User: What surface does this nanobody cover on its target, a HicB family antitoxin of a type II toxin-antitoxin system from unclassified Quinella?

Target: MKYVYPAIFRKDKEMKDTWCVEFPDVAGAATYGYSLYEALEMAEDALNGIMVMWEDFKAGKSNLPMNNRIVEPTPIEQVKAEPDEFSTSAFVTLIKADTDAYRKLYLNND

Starting nanobody: QVQLVESGGGLVQAGGSLRLSCAASGALRSLAYVTWFRQAPGKEREFVAAVRIYSGITTYLPSVKGRFTISRDNAKNTVYLQMSSLKPEDTAVYYCGGSEGFTSPRGGRADYWGQGTQVTVSS

Computed backbone of the complex, before any changes:
């Protein structure tokens, strides 16, 4: 399936070029990178991975507990991105996922 | 509900190599990430490396990149940390942590923790 979710990127105050990423609507997809480019790659991977776990849980294909809350995407214009106590700046962007492509690429080789 | 057990620590000469293992009691695919952390005496716990269980994509602390390799074997429910070109400053207790979806570069946050394994690098 294809998904688009807003993500909040926060630049770490102390760690050089480090960005922390969270998804207000997808608990458990939080991640980070040691550059903005890496943080974007990690955000895409995290969203795909969590959505795969969620799809399998909903379909009864997994007995694993799914403790993370996943809801419909909040419209990007309604997401407020503010620095927290550990960051100097924040912004919002959209991250897309394609779980069918992700499964084909990564999970068929296990 | 996943138990993690580290092994493979020990005493090694500088420039040497060690392979740490993190064995999970349940399926690794119940976790989104497995992370190695380390803690030297009197210091804060430090992120070392992480692997994303589904994609196999890895992230490294810059100071260990090129020397350490994290990997996973989903069939064996085990994550490895191959350490090479070891330095005395790599001396620490190494912990693996499992997370259902959150990994932080700050402090040792994980949903499940191992007991730790000592790595000592002598000069």
């Amino acid at each position: 399936m294809k998904y688009v979710y807003p993500a909040i990127f926060r630049k770490d105050k102390e760690m050089k070029d480090t960005w922390c990423v969270e998804f207000p609507d997808v608990a458990g997809a939080a991640t980070y990178g040691y550059s903005l480019y890496e943080a974007l790659e990690m955000a895409e991977d995290a969203l795909n991975g969590i959505m795969v776990m969620w799809e399998d849980f909903k379909a009864g294909k997994s007995n694993l507990p799914m403790n993370n809350r996943i809801v419909e995407p909040t419209p990007i214009e309604q997401v407020k991105a503010e620095p927290d106590e550990f960051s100097t700046s924040a912004f919002v962007t959209l991250i897309k996922a394609d779980t069918d492509a992700y499964r084909k690429l990564y999970l068929n080789n296990d | 509900q996943v138990q993690l057990v580290e092994s493979g620590g020990g005493l090694v000469q500088a420039g040497g190599s060690l392979r740490l293992s993190c064995a999970a009691s349940g399926a690794l695919r119940s976790l989104a990430y497995v992370t190695w952390f380390r803690q030297a005496p009197g210091k804060e716990r430090e992120f070392v490396a992480a692997v994303r269980i589904y994609s196999g994509i890895t992230t490294y602390l810059p100071s260990v990149k090129g020397r350490f390799t994290i990997s996973r074997d989903n069939a064996k429910n085990t994550v490895y940390l191959q350490m090479s070109s070891l330095k005395p400053e790599d001396t620490a207790v190494y912990y693996c942590g499992g997370s259902e979806g959150f990994t932080s570069p700050r402090g040792g946050r994980a949903d499940y923790w191992g007991q730790g394994t000592q790595v000592t690098v002598s000069s």

Advisor: The modelled site spans helices, strands and loops, mixing hydrophobic and acidic side chains. All structures and binding changes here come from computation, not experiment. Numbering is sequential along each chain, without an antibody scheme.

User: The first step is I57E+P105W, in the binder's CDR2 and CDR3. What happens?

Advisor: The starting design has no reliable pose, so its contacts are unknown. The pair is predicted to be harmful. The variant cannot be placed reliably either, leaving the cause open.

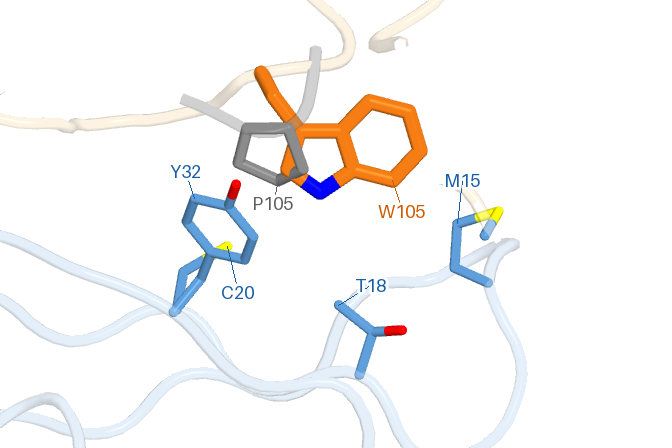
P105W is shown near target M15, T18, C20 and Y32, with the old side chain gray, the new one orange and target residues blue. Each close-up shows one of several predicted models, with close polar atoms joined by dashes; the text counts only contacts that most of the models share.

User: And S55D+P105Y, in the same loops?

Advisor: Again the original contacts are unknown. This is a poorer predicted binder than the start, with no dependable pose to explain why.

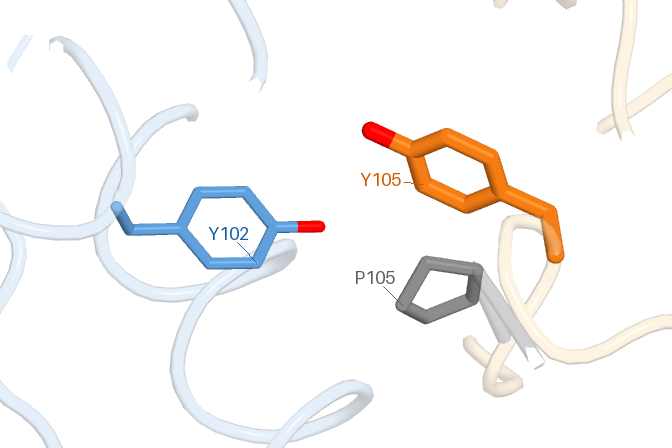
P105Y is shown near target Y102, with the old binder superimposed on the new pose.

User: What about I57L in CDR2 with F102Y in CDR3?

Advisor: Neither original residue has known partners. I57L+F102Y is predicted to be beneficial and becomes the best design so far. A pose emerges: L57 rests against target M42 and D45, while binder Y102 meets target A29, A46 and I50 and forms a backbone hydrogen bond with G28. Both plausibly suit this largely hydrophobic surface, though their contributions cannot be separated.

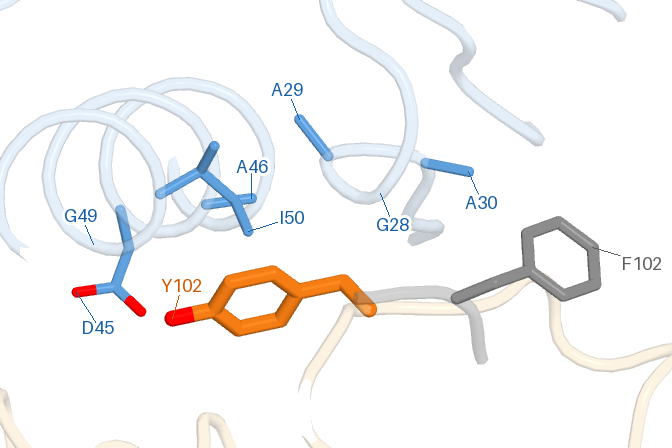
F102Y is shown among target G28, A29, A46 and I50.

User: How does R29F+T59F fare?

Advisor: R29 in CDR1 grazes target Y106 and L107; T59 in CDR2 lies against target Y32 and Y34. The predicted effect is strongly negative. The pose becomes uncertain, perhaps because phenylalanine crowds the tyrosines beside position 59.

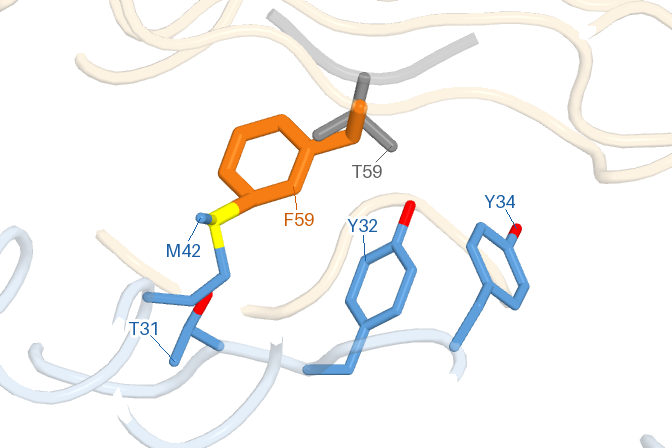
T59F is shown beside target Y32, Y34 and M42.

User: S55L+Y102L?

Advisor: S55 hydrogen-bonds to target D45 and contacts Y106, while binder Y102 covers target A29, A46 and I50. The pair is predicted to be very deleterious. No clear pose remains; leucine cannot supply serine's hydroxyl and may fill the aromatic ring's space poorly.

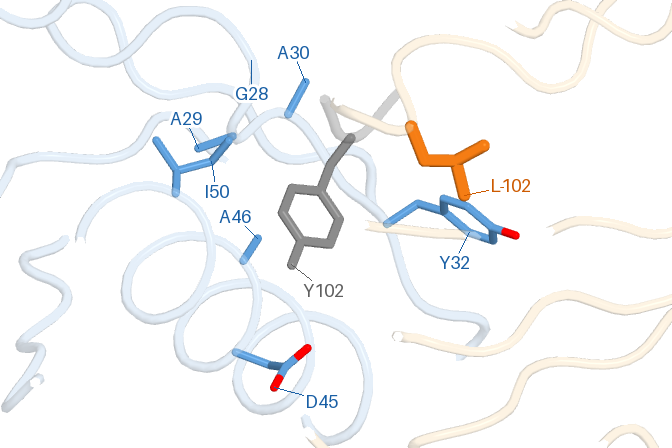
Y102L is overlaid on the earlier pose near target A29, A46 and I50.

User: What of R52F+S55A, both in CDR2?

Advisor: R52 forms a salt bridge with target D45, also S55's partner, and hydrogen-bonds to target T31 and the M42 backbone. This step is predicted to destabilize the complex greatly. Placement becomes unreliable, plausibly because neither new side chain can hydrogen-bond to the aspartate.

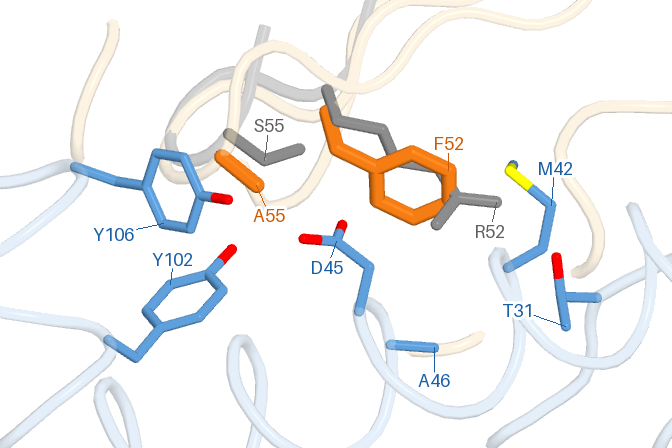
R52F+S55A is shown with target T31, M42, D45 and Y106.

User: And S55T+G101D?

Advisor: S55 engages target D45, and G101 in CDR3 lightly brushes target G28 and I50. The result is a much poorer predicted binder, without a settled pose. Threonine keeps a hydroxyl, so its extra methyl or the new aspartate may be responsible.

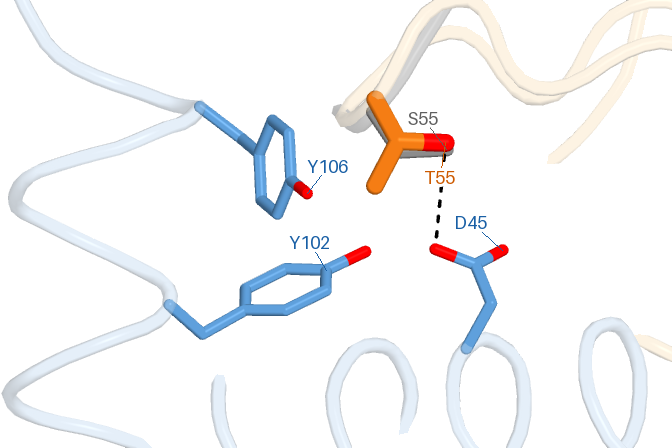
S55T is shown beside target D45, Y102 and Y106.

User: What does Y54S+T59Y do?

Advisor: Y54 in CDR2 nestles among target G49, M53, Y102 and L107; T59 meets target Y32 and Y34. The change is predicted to be very harmful. The pose is uncertain, but losing one ring may leave a gap while adding another causes crowding.

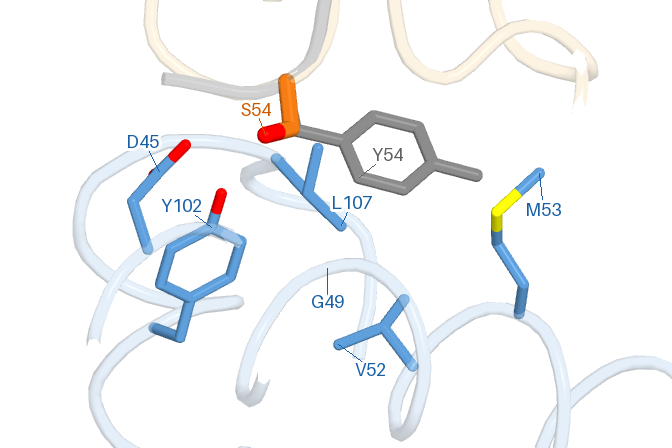
Y54S is overlaid on the earlier pose near target G49, M53, Y102 and L107.

User: L31R+G101S?

Advisor: L31 in CDR1 just reaches target M53, and G101 skims target G28 and I50. The predicted effect is sharply negative, with no trustworthy pose. Such slight contacts explain little, although glycine may permit a loop shape that serine disfavors.

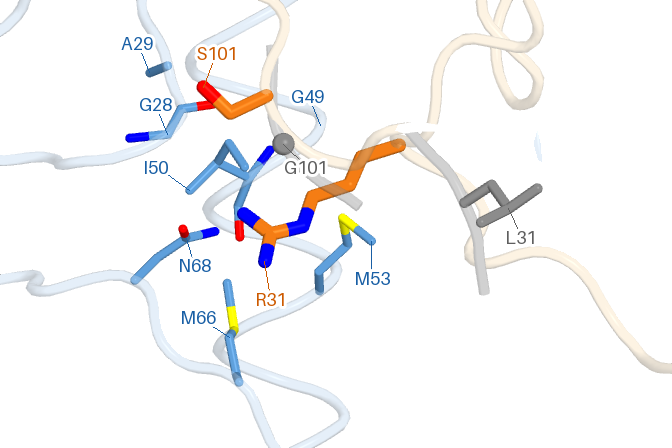
L31R+G101S is overlaid on the earlier pose near target G28, I50 and M53.

User: How about Y33E+S104L?

Advisor: Y33 in CDR1 has no consistent partner, and S104 in CDR3 only grazes target A30 and Y32. The pair is predicted to stabilize the complex greatly and is carried forward. L104 sits against target A30 and T31, while E33 still lacks a partner. Elsewhere, binder R52 gains target A46 and binder T59 trades target Y34 for M42; binder Y102 loses target A29, and binder T103 its backbone bond to target A30. Leucine's larger nonpolar surface is a likely contributor, though E33 could act indirectly.

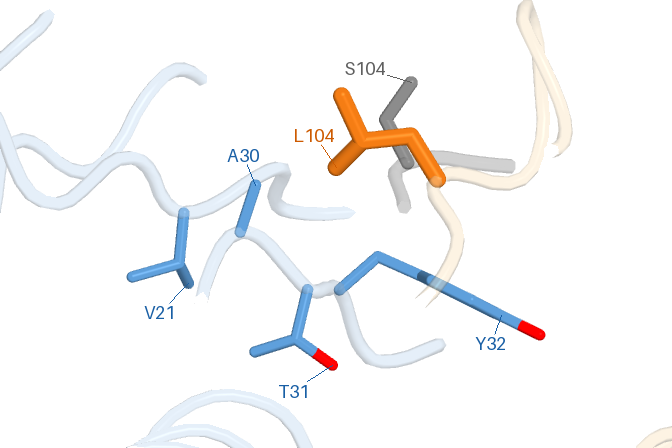
S104L is shown with target V21, A30, T31 and Y32.

User: From there, S55Y+G101K?

Advisor: S55 still bonds to target D45, and G101 lies at the fringe of target G28, I50 and R69. This is predicted to be highly deleterious. No reliable pose survives, suggesting that one or both positions lack room for large side chains.

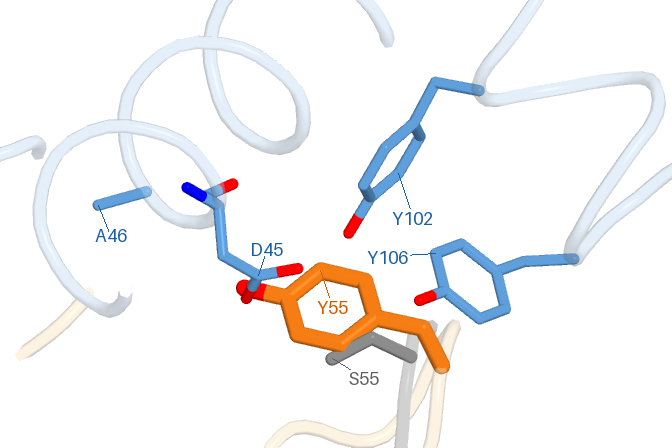
S55Y is overlaid on the earlier pose near target D45, Y102 and Y106.

User: And S55T+Y102V?

Advisor: S55 partners target D45, while binder Y102 covers target A46, G49 and I50. The variant is a far poorer predicted binder. Its placement is unclear; valine may be too short to replace the ring, and threonine may fit badly.

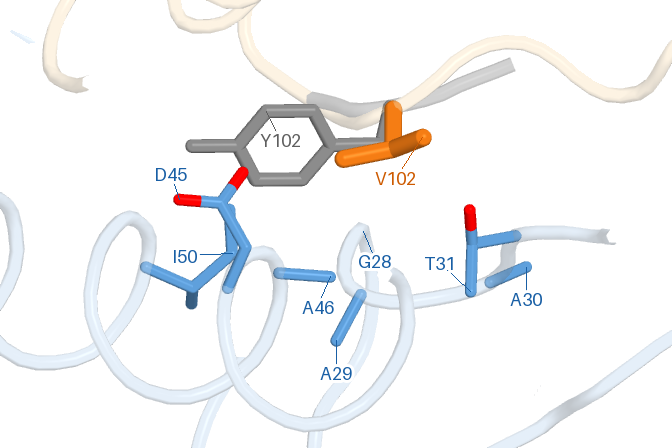
Y102V is shown among target G28, A46 and I50.

User: What happens with R52H+T103V?

Advisor: R52 bonds to target T31, M42 and D45; T103 in CDR3 brushes target A30, T31 and Y32. The step is predicted to be helpful, giving a new best design so far. H52 contacts target M42 and A46 and hydrogen-bonds to D45. Binder V103 and Y102 both gain backbone bonds with target A30, and binder T59 hydrogen-bonds to target E38. The salt bridge therefore seems dispensable, and valine's preference for extended backbones may encourage the pairing.

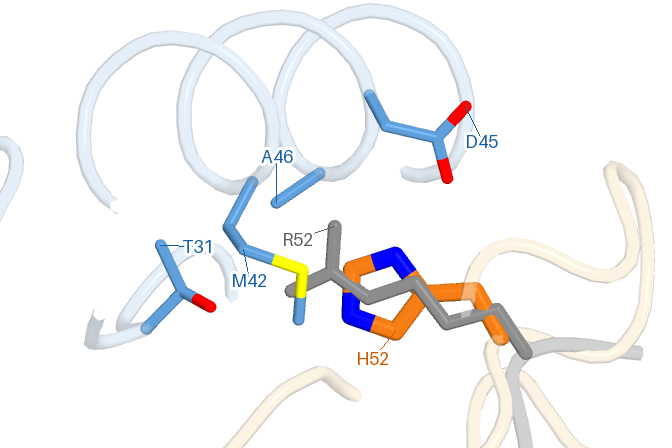
R52H is shown with target T31, M42, D45 and A46.

User: R29S+Y102F?

Advisor: R29 now hydrogen-bonds to the backbone of target Y106, and binder Y102 pairs with the backbone of target G28 and A30. The predicted effect is negative. S29 loses steady contact, while F102 keeps the packing and the G28 bond but loses the A30 bond. Either loss could matter, and any role for tyrosine's hydroxyl appears indirect.

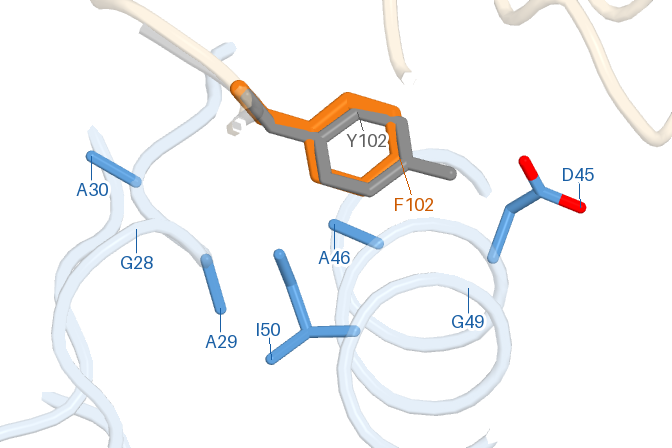
Y102F is shown among target G28, A30, A46 and I50.

User: What about Y54H+R106G?

Advisor: Y54 touches target G49, V52, M53, Y102 and L107. R106 in CDR3 forms a salt bridge with target D12 and leans on F86. The pair is predicted to destabilize the complex. H54 retains only target Y102 and L107, G106 has no steady partner, and binder R29, A32 and E100 also lose contacts. Both the smaller ring and the missing charge may contribute.

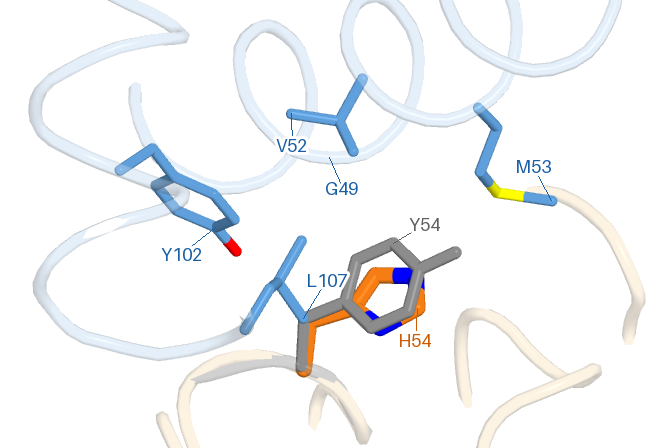
Y54H is shown with target G49, V52, M53, Y102 and L107.

User: And E100V+R109Y, in CDR3?

Advisor: E100 rests on target L64, whereas R109 has no lasting contact. This is predicted to be roughly neutral and is not kept. V100 just grazes target M53 and Y109 finds no partner, suggesting that both positions are peripheral.

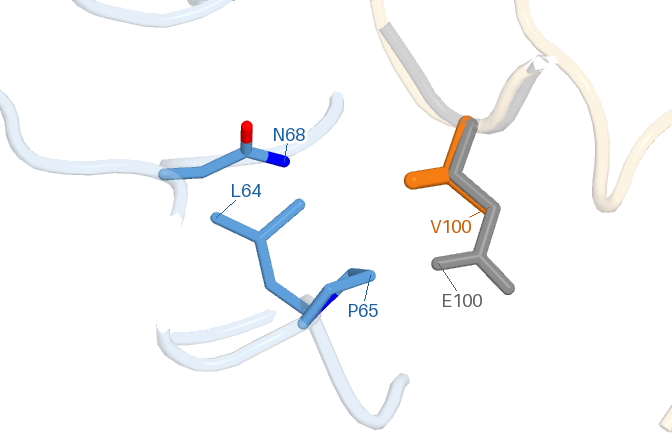
E100V is shown near target L64, P65 and N68.

User: How does L31Y+Y54W fare?

Advisor: L31 skims target M53, part of the patch under Y54. The mutations are predicted to be very harmful. Y31 makes no steady contact, and W54 keeps target V52, Y102 and L107 but loses G49 and M53. Despite some new contacts elsewhere, hydrogen bonds to target E38 and A30 are lost, so the added bulk may shift the binder.

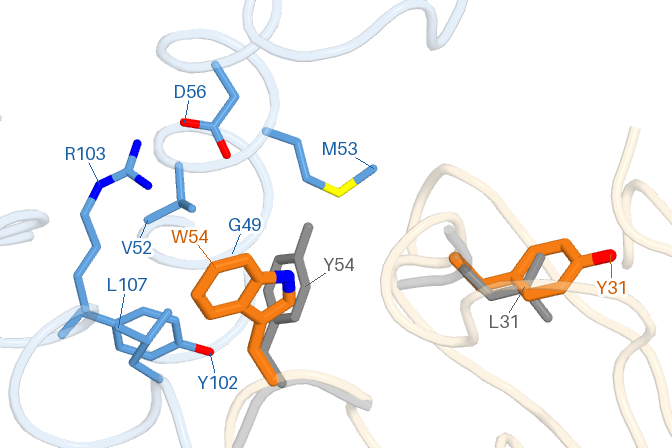
L31Y+Y54W is shown with target G49, V52, M53, Y102 and L107.

User: Which design is best overall?

Advisor: The one carrying Y33E+R52H+I57L+F102Y+T103V+S104L, a far better predicted binder than the start, with a confidently modelled interface.

Its sequence: QVQLVESGGGLVQAGGSLRLSCAASGALRSLAEVTWFRQAPGKEREFVAAVHIYSGLTTYLPSVKGRFTISRDNAKNTVYLQMSSLKPEDTAVYYCGGSEGYVLPRGGRADYWGQGTQVTVSS

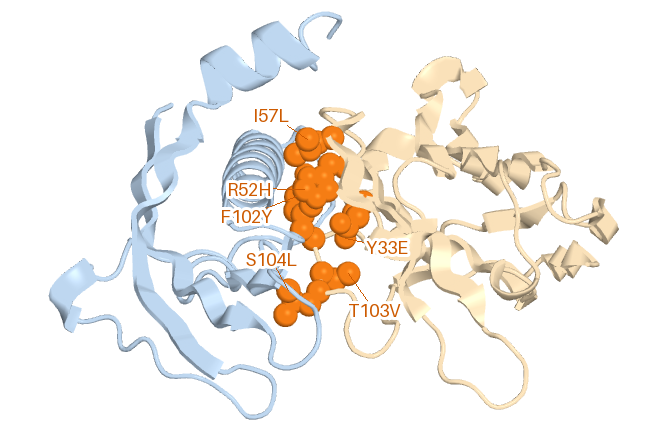
The whole complex is shown with the target pale blue, the binder pale orange and side chains differing from the start as orange spheres.

User: What does this target want from a binder?

Advisor: The predictions favor hydrogen-bond donors for target D45, supplied by binder H52 and a small S55, with L57 against target M42. They favor tyrosines at binder positions 54 and 102 over the hydrophobic helix surface, and a compact T59 reaching target E38. In CDR3, they favor Y102 and V103 pairing with the target backbone, a nonpolar L104, and a positive R106 near target D12.

They argue against replacing binder S55 or G101, resizing Y54, putting aromatics at 59 or aliphatics at 102, and leaving target D45 without polar partners. Because every step pairs mutations, these single-position preferences remain inferences.